How can antibody loops grip a sheet of strands that mixes oily side chains, tyrosines and charged groups? Covering such a surface means displacing water without leaving polar atoms unpartnered. That is the problem posed by this site on the Streptococcus UPF0298 protein STRMA_0193. All structures and outcomes here are computed, not measured, and real binding may differ.

Target: MKTQKRLGLAVYLYYNRDARKLNKYGEILYHSRRMRYLIIYLNQEQSEEVINEIKHLKFVKEVLPSYLDDIDQNFVGNLTR

Starting antibody Fv: VH: QVQLVQSGAEVKKPGASVKVSCKGSGYTSSMDLYHWVRQAPGQRLEWIGEIFVGDLEAKYNQKFKGRVTLTVDISASTAYMELSSLRSEDTAVYYCARHHLLKHFLVAFEIWGQGTLVTVSS VL: DVVMTQSPLSLPVTPGEPASISCRSSQSLVRSNGNTYLNWYLQKPGQSPQLLINGASNRASGVPDRFSGSGSGTDFTLKISRVEAEDVGVYYCMQGTQLPYTFGQGTKVEIK

The predicted pose of the binder on its target:
């Protein structure tokens, strides 16, 4: 299967209440309230600049990028090709 | 091709519990959500809950009133659903399904298990 | 909970003819990002459900182009341009905007 690179960010917060302040950067796909992070979906376009901007928000503790990788399909040998 | 293989059919008495397994044929991504959906005879599909591999946190349909527990064994690539205090109306085929957060920016159950018939009878 | 309503509930078809299935939601399935959280699934006899359409109109991988989805807001349509014998089964719409995710009643498509 052909894939586009899709950038997901794990954005760790000091407080859950600041989560909605990230809506302007992308689609919030998941909010872990227990661990205080969001998974935000970004388009690859301009993602380095957006990541850097988010890292510098004072309510953001840490940003870890996560990229779609079809390794687990290749790993199992069952891709639909 | 990735597949989800579920444990076999179960026959239970009212008040008992059942634990259904759902094994992936490979590596489970930290971005995977495992969903559980059931279908009683002649009825529509009904979402039971989901568990996110990334934080091992489950979210449940309130209809099940804390009778359901979802877990994942990451090293075994296996999701589990345990349903307790079984009633006759819990008789249904139970499906697991997988949703990768980053493959679709929208909710999509791309991969389904074959289903597990759970029959609750006195 | 978001209520999903399908029509018709039973749809006998002749192979080679078009088919159309309607799905209505009790609330808008469009979020502020502009995306529509509506899926279509097919459950063939004796099988588990399979994803046909994601995002109201996007065919899943491997789904023939005779299947198309359309609609916005609360009213959605799945069309099959030329029904084949392998298309029989029960079609379900599902909303993905909020938990619990909810399905329509199903539309049973069968050969008459």
């Amino acid at each position: 299967m052909k894939t586009q690179k899709r950038l997901g960010l794990a954005v760790y917060l000091y407080y859950n209440r600041d989560a909605r302040k990230l809506n302007k950067y992308g689609e919030i796909l998941y909010h872990s309230r227990r661990m205080r992070y969001l998974i935000i979906y970004l388009n690859q376009e301009q993602s380095e600049e957006v990541i850097n901007e988010i890292k510098h928000l004072k309510f953001v503790k840490e940003v870890l990028p996560s990229y779609l990788d079809d390794i687990d399909q290749n790993f199992v040998g069952n891709l639909t090709r | 091709q990735v597949q989800l293989v579920q444990s076999g059919a179960e026959v239970k008495k009212p008040g008992a519990s059942v634990k259904v397994s759902c094994k992936g044929s490979g590596y489970t991504s930290s971005m995977d959500l495992y969903h559980w959906v059931r279908q009683a005879p002649g009825q529509r599909l009904e979402w039971i809950g989901e568990i996110f591999v990334g934080d091992l946190e489950a979210k449940y349909n309130q209809k099940f009133k804390g009778r359901v527990t979802l877990t994942v064994d990451i090293s075994a690539s296996t999701a589990y659903m345990e349903l307790s205090s079984l009633r006759s109306e819990d008789t249904a085929v139970y499906y697991c399904a997988r949703h990768h957060l980053l493959k679709h920016f929208l909710v999509a159950f791309e991969i389904w298990g074959q289903g597990t018939l759970v029959t609750v009878s006195s | 909970d978001v209520v999903m309503t399908q029509s018709p509930l039973s749809l006998p078809v002749t192979p080679g003819e078009p088919a159309s299935i309607s799905c209505r939601s009790s609330q808008s399935l469009v979020r502020s990002n502009g995306n529509t959280y509506l899926n279509w699934y097919l459950q063939k006899p004796g099988q588990s459900p399979q994803l046909l359409i994601n995002g109201a109109s996007n065919r899943a991988s491997g789904v023939p182009d005779r299947f198309s989805g359309s609609g916005s807001g609360t009213d959605f349509t799945l069309k099959i341009s030329r029904v084949e014998a392998e298309d029989v089964g029960v079609y379900y719409c599902m909303q993905g905007t909020q938990l619990p995710y909810t399905f329509g009643q199903g539309t049973k498509v069968e050969i008459k």

HC and LC mark the binder's heavy and light chains, and each chain is numbered sequentially. Every step is compared with the baseline, the best design so far.

## Step 1

Problem: What's the likely effect of HC R98K?

Solution: Likely no real change. At the base of CDR-H3, neither arginine nor lysine keeps hold of the target. The swap preserves the positive charge, and although the binder shifts, the baseline stays.

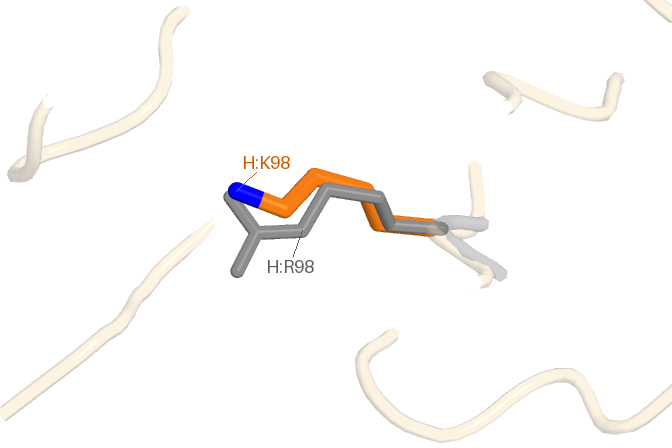
HC R98K with no target residue near enough to draw; close-ups show old side chains in gray, new ones in orange and target residues in blue. Only one of the repeated predictions is pictured each time, with dashes for its possible hydrogen bonds; the discussion ignores those that don't recur across predictions.

## Step 2

Problem: What does HC Y27E + LC S61T do to affinity?

Solution: It leaves predicted affinity about the same, and is not kept. In CDR-H1, HC Tyr27 rests against target Phe75, a contact glutamate loses. LC position 61 makes no lasting contact with either side chain.

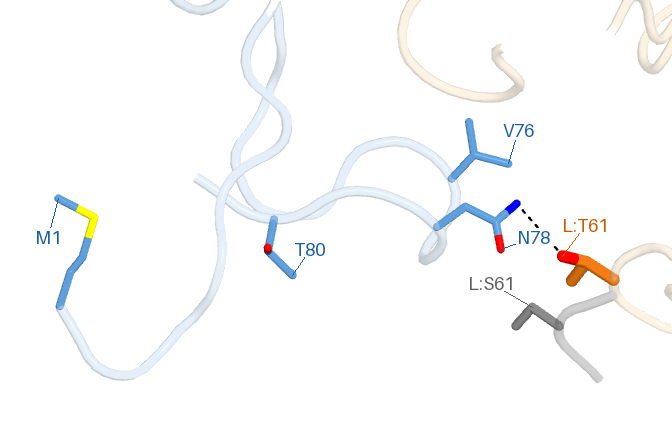
LC S61T with target Met1, Val76, Asn78 and Thr80.

## Step 3

Problem: Does HC D55E + HC K103W improve binding?

Solution: No, a regression is predicted. In CDR-H2, HC Asp55 hydrogen-bonds to target Tyr30, Ser32 and Arg34, while HC Lys103 in CDR-H3 only grazes target Leu68. The larger side chains may fit poorly, but the variant cannot be placed reliably, and neither swap can be blamed alone.

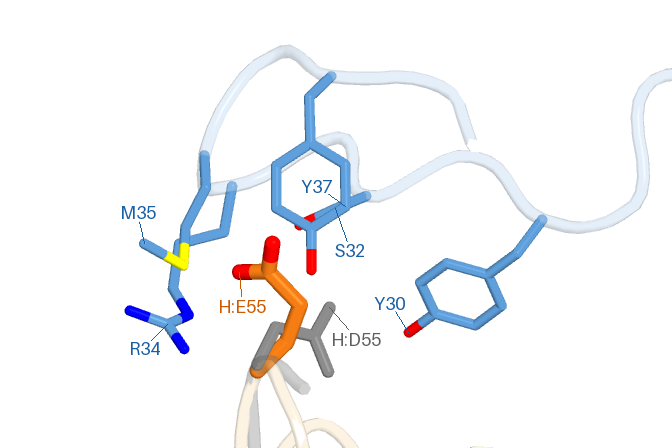
HC D55E laid onto the earlier pose, with target Tyr30, Ser32, Arg34, Met35 and Tyr37.

## Step 4

Problem: True or false: HC K103R weakens binding?

Solution: False; predicted binding barely shifts. Light contact with target Leu68 gives way to a backbone hydrogen bond with target Arg6. The charge is unchanged, and the new bond brings no evident advantage, so lysine stays.

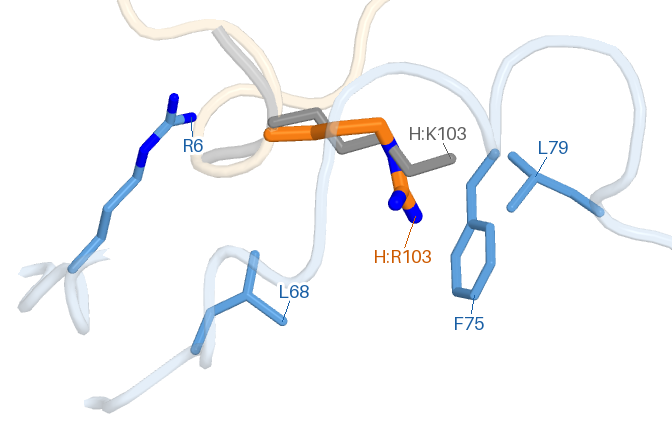
HC K103R in the new pose, with target Arg6, Leu68, Phe75 and Leu79.

## Step 5

Problem: What's the likely effect of HC Y27K?

Solution: Likely little change, so tyrosine stays. Like glutamate, lysine gives up the contact with target Phe75. Since either charge is tolerated, that aromatic pairing probably contributes little.

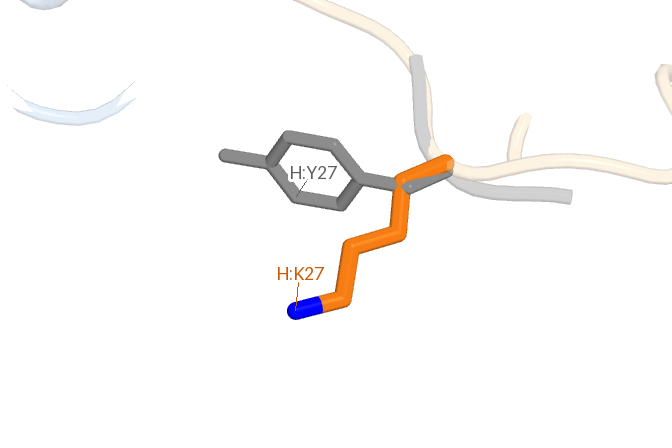
HC Y27K in the new pose, with no target residue near enough to draw.

## Step 6

Problem: What does HC L101D do to affinity?

Solution: It lowers predicted affinity. HC Leu101 in CDR-H3 nestles against target Leu29, Tyr30 and Ile39. The aspartate variant has no reliable placement, but a plausible cost is stripping water from a charge on this oily patch.

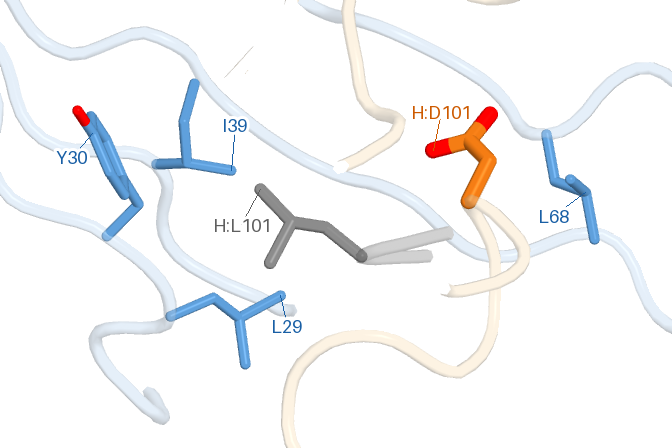
HC L101D laid onto the earlier pose, with target Leu29, Tyr30, Ile39 and Leu68.

## Step 7

Problem: Does HC G54R improve binding?

Solution: Yes, an improvement is predicted, and this becomes the baseline. In CDR-H2, glycine only brushes target Tyr37, whereas arginine reaches a hydrogen bond with target Tyr12. The binder shifts: HC Phe52 meets target Ile39, and HC Asp55 trades hydrogen bonds with target Tyr30 and Ser32 for one with Tyr37. Both the long donor and the rearrangement may help.

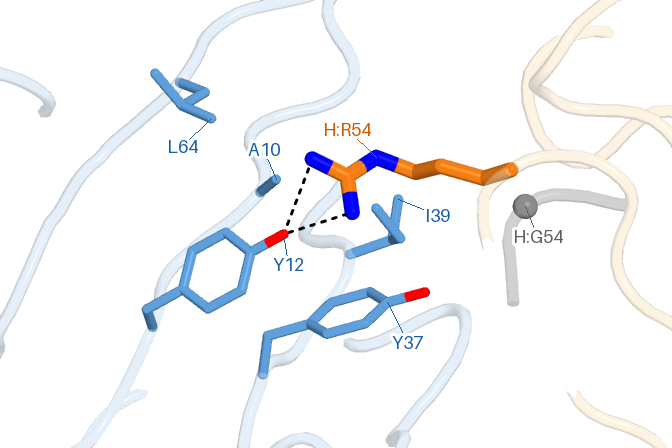
HC G54R with target Ala10, Tyr12, Tyr37, Ile39 and Leu64.

## Step 8

Problem: True or false: HC L33F + HC F105I weakens binding?

Solution: False; predicted binding strengthens, and both swaps join the baseline. In CDR-H1, HC Phe33 lies against target Tyr30, as leucine does. In CDR-H3, HC Ile105 keeps the contact with target Leu29 and adds Tyr41, perhaps because a compact branched chain fits there. HC Asp55 also regains its bond to target Tyr30. This step cannot divide the credit between the swaps.

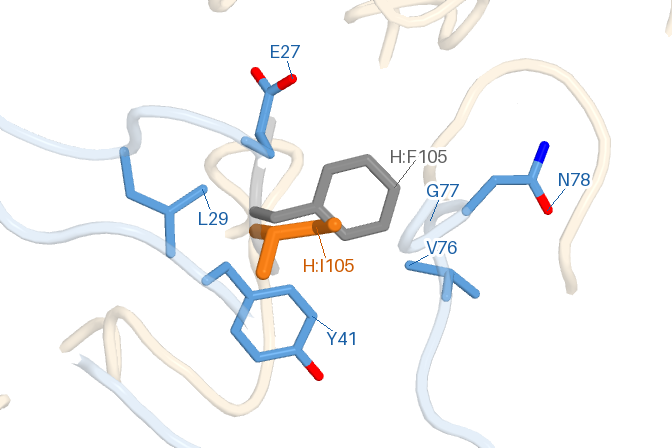
HC F105I with target residues including Glu27, Leu29 and Tyr41.

## Step 9

Problem: What's the likely effect of HC L102G + HC I105F?

Solution: Likely a large loss in binding. HC Leu102 in CDR-H3 makes a backbone hydrogen bond to target Arg6 and covers Leu7, Gly8 and Leu68. Glycine only skims target Leu68 and Asp69. HC Phe105 still meets target Leu29 and Tyr41, adding Glu27. The missing leucine is a plausible cause, though both swaps may contribute.

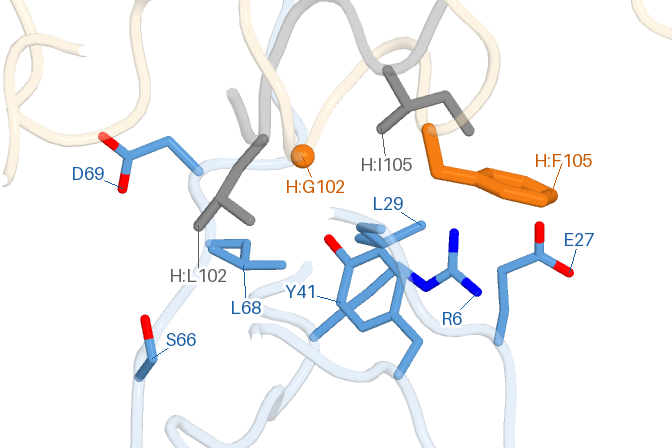
HC L102G + HC I105F with target residues including Arg6, Leu29, Tyr41 and Leu68.

## Step 10

Problem: What does HC F33Y + HC I105V do to affinity?

Solution: It leaves predicted affinity about level, and the baseline stands. HC Tyr33 keeps a ring against target Tyr30, and HC Val105 still reaches target Leu29 and Tyr41. These close chemical relatives appear to do the same jobs.

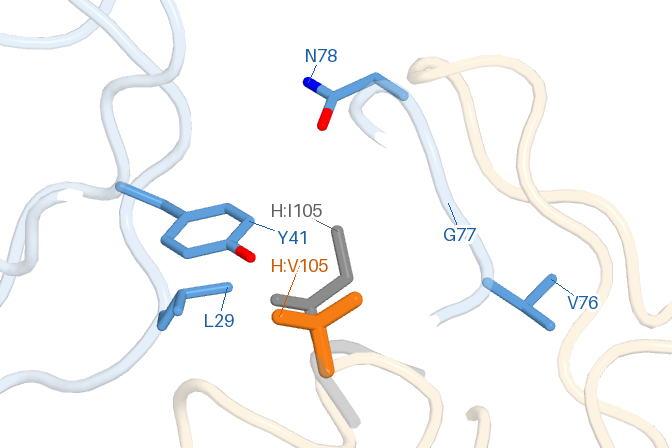
HC I105V with target Leu29, Tyr41, Val76, Gly77 and Asn78.

## Step 11

Problem: Does HC L101D improve binding on the present baseline?

Solution: No, a large regression is predicted. Leucine here sits against target Leu29 and Ile39, and with aspartate the binder's placement again becomes uncertain. The gains elsewhere apparently cannot offset a charge facing these hydrocarbon side chains.

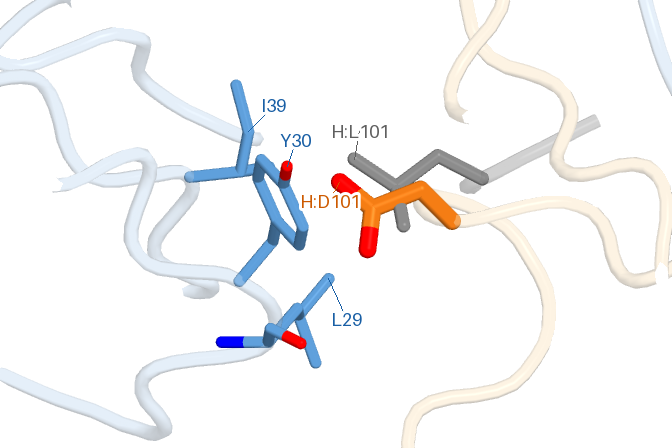
HC L101D with target Leu29, Tyr30 and Ile39.

## Step 12

Problem: True or false: HC L102R weakens binding?

Solution: True, it is predicted to bind more weakly. Arginine loses leucine's bond to target Arg6 and its contacts with Leu7, Gly8 and Leu68, merely grazing Leu29 and Asp72 as the binder moves. New contacts elsewhere do not compensate. Taken with glycine, this suggests the position needs nonpolar bulk.

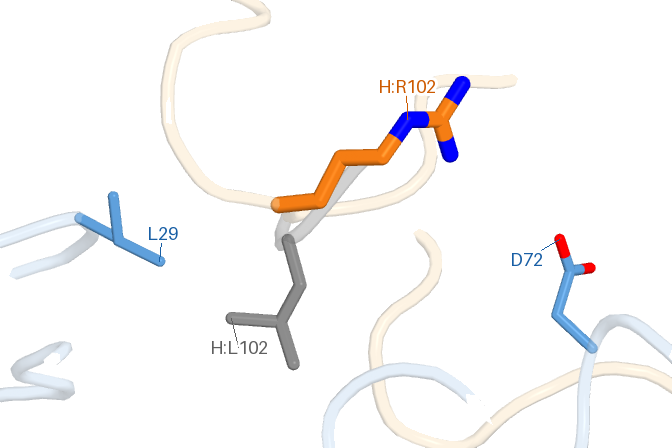
HC L102R in the new pose, with target Leu29 and Asp72.

## Step 13

Problem: What's the likely effect of LC N33S?

Solution: Likely a gain in binding, and the swap joins the baseline. In CDR-L1, serine keeps asparagine's hydrogen bond to target Glu27 without pressing against it. LC Arg31 regains a salt bridge to that glutamate, possibly because the smaller neighbor leaves room. Farther off, HC Arg54 adds a hydrogen bond to target Tyr37, and HC Lys103 settles against target Leu68.

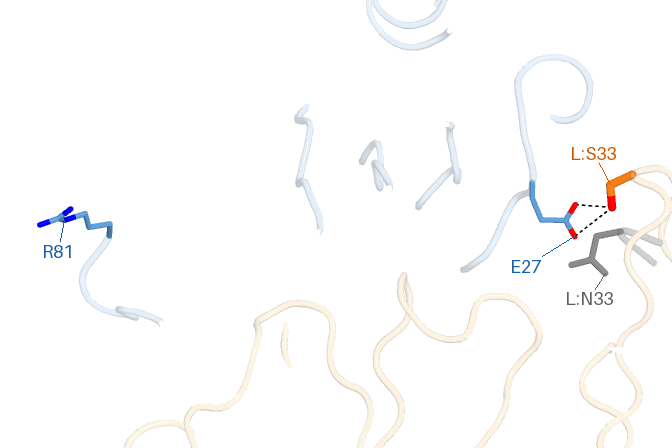
LC N33S with target Glu27 and Arg81.

## Step 14

Problem: What does HC F33L do to affinity?

Solution: Predicted affinity hardly changes, so phenylalanine stays. Leucine also touches target Tyr30, although HC Arg54 and HC Asp55 each lose a hydrogen bond. A ring seems optional here, which points indirectly to HC F105I as the more useful swap in step 8.

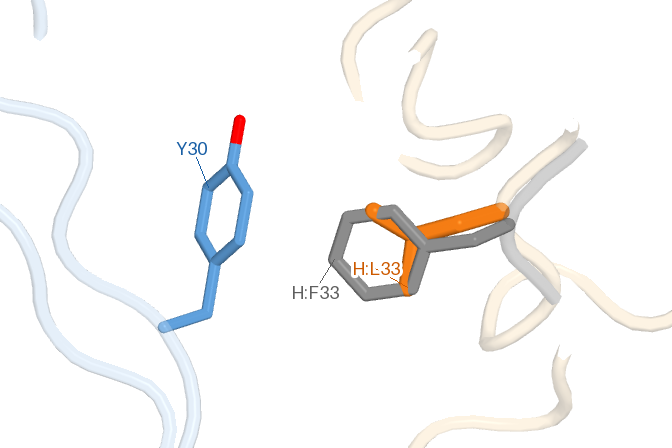
HC F33L with target Tyr30.

## Step 15

Problem: Does HC H104N improve binding?

Solution: No; predicted binding is neither better nor worse, and the baseline holds. Histidine scarcely reaches target Arg6, and asparagine makes no lasting contact, so this CDR-H3 side chain seems peripheral.

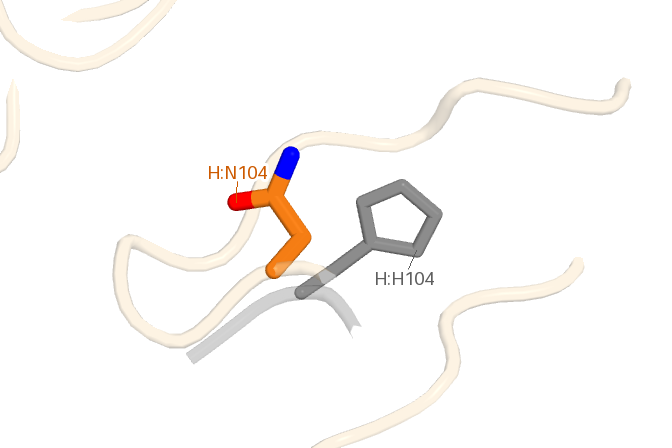
HC H104N with no target residue near enough to draw.

## Step 16

Problem: True or false: HC D55I + HC I105E weakens binding?

Solution: True, weaker binding is predicted. HC Ile55 still touches target Met35 and Tyr37 but cannot make aspartate's hydrogen bonds to Tyr30 and Tyr37. HC Glu105 gains a salt bridge with target Arg6, yet brings a charge beside Leu29 and Tyr41. As the binder shifts, HC Arg54 loses its bond to target Tyr12, and HC Leu102 its bond to target Arg6. Either swap could be responsible.

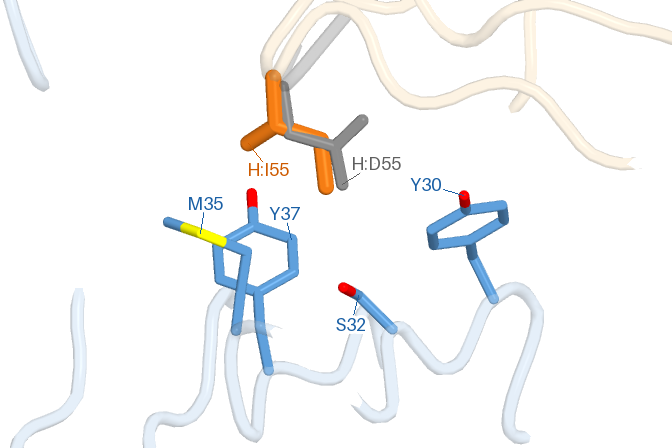
HC D55I with target Tyr30, Ser32, Met35 and Tyr37.

## What the target wants

The best design carries HC G54R + HC L33F + HC F105I + LC N33S. It is predicted to bind far better than the start, with moderate confidence in the modelled interface.

Final design: VH: QVQLVQSGAEVKKPGASVKVSCKGSGYTSSMDFYHWVRQAPGQRLEWIGEIFVRDLEAKYNQKFKGRVTLTVDISASTAYMELSSLRSEDTAVYYCARHHLLKHILVAFEIWGQGTLVTVSS VL: DVVMTQSPLSLPVTPGEPASISCRSSQSLVRSSGNTYLNWYLQKPGQSPQLLINGASNRASGVPDRFSGSGSGTDFTLKISRVEAEDVGVYYCMQGTQLPYTFGQGTKVEIK

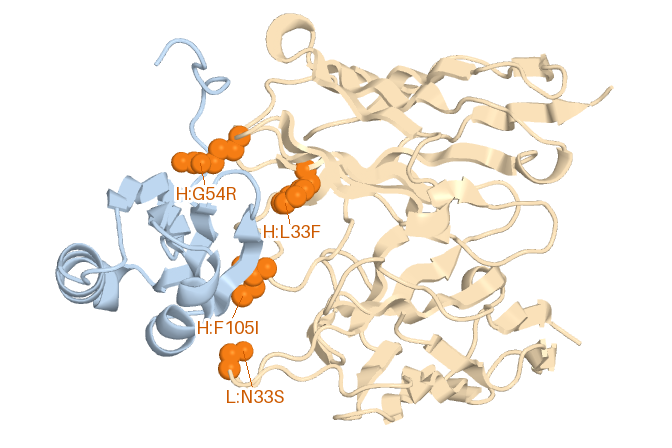
The final complex, with the target pale blue, the binder pale orange and side chains that differ from the start as orange spheres.

The predictions favor a nonpolar core in CDR-H3: HC Leu101 on target Leu29 and Ile39, and HC Leu102 on target Leu7, Gly8 and Leu68, with a backbone bond to Arg6. A branched isoleucine or valine at HC position 105 appears to suit target Leu29 and Tyr41, though that evidence comes from paired swaps.

Around this core, they favor matched polar partners. HC Arg54 reaches target Tyr12 and Tyr37, while HC Asp55 bonds to target Tyr30 and Tyr37. A small LC Ser33 joins LC Arg31, Asn35 and Tyr37 around target Glu27. HC position 33 accepts leucine or a ring against target Tyr30, and HC positions 27, 98 and 104 tolerate the swaps tried.

The predictions argue most clearly against aspartate at HC position 101 and arginine at 102. Less certainly, because these come in pairs, they disfavor glycine at HC position 102, glutamate at 105 and replacing HC Asp55.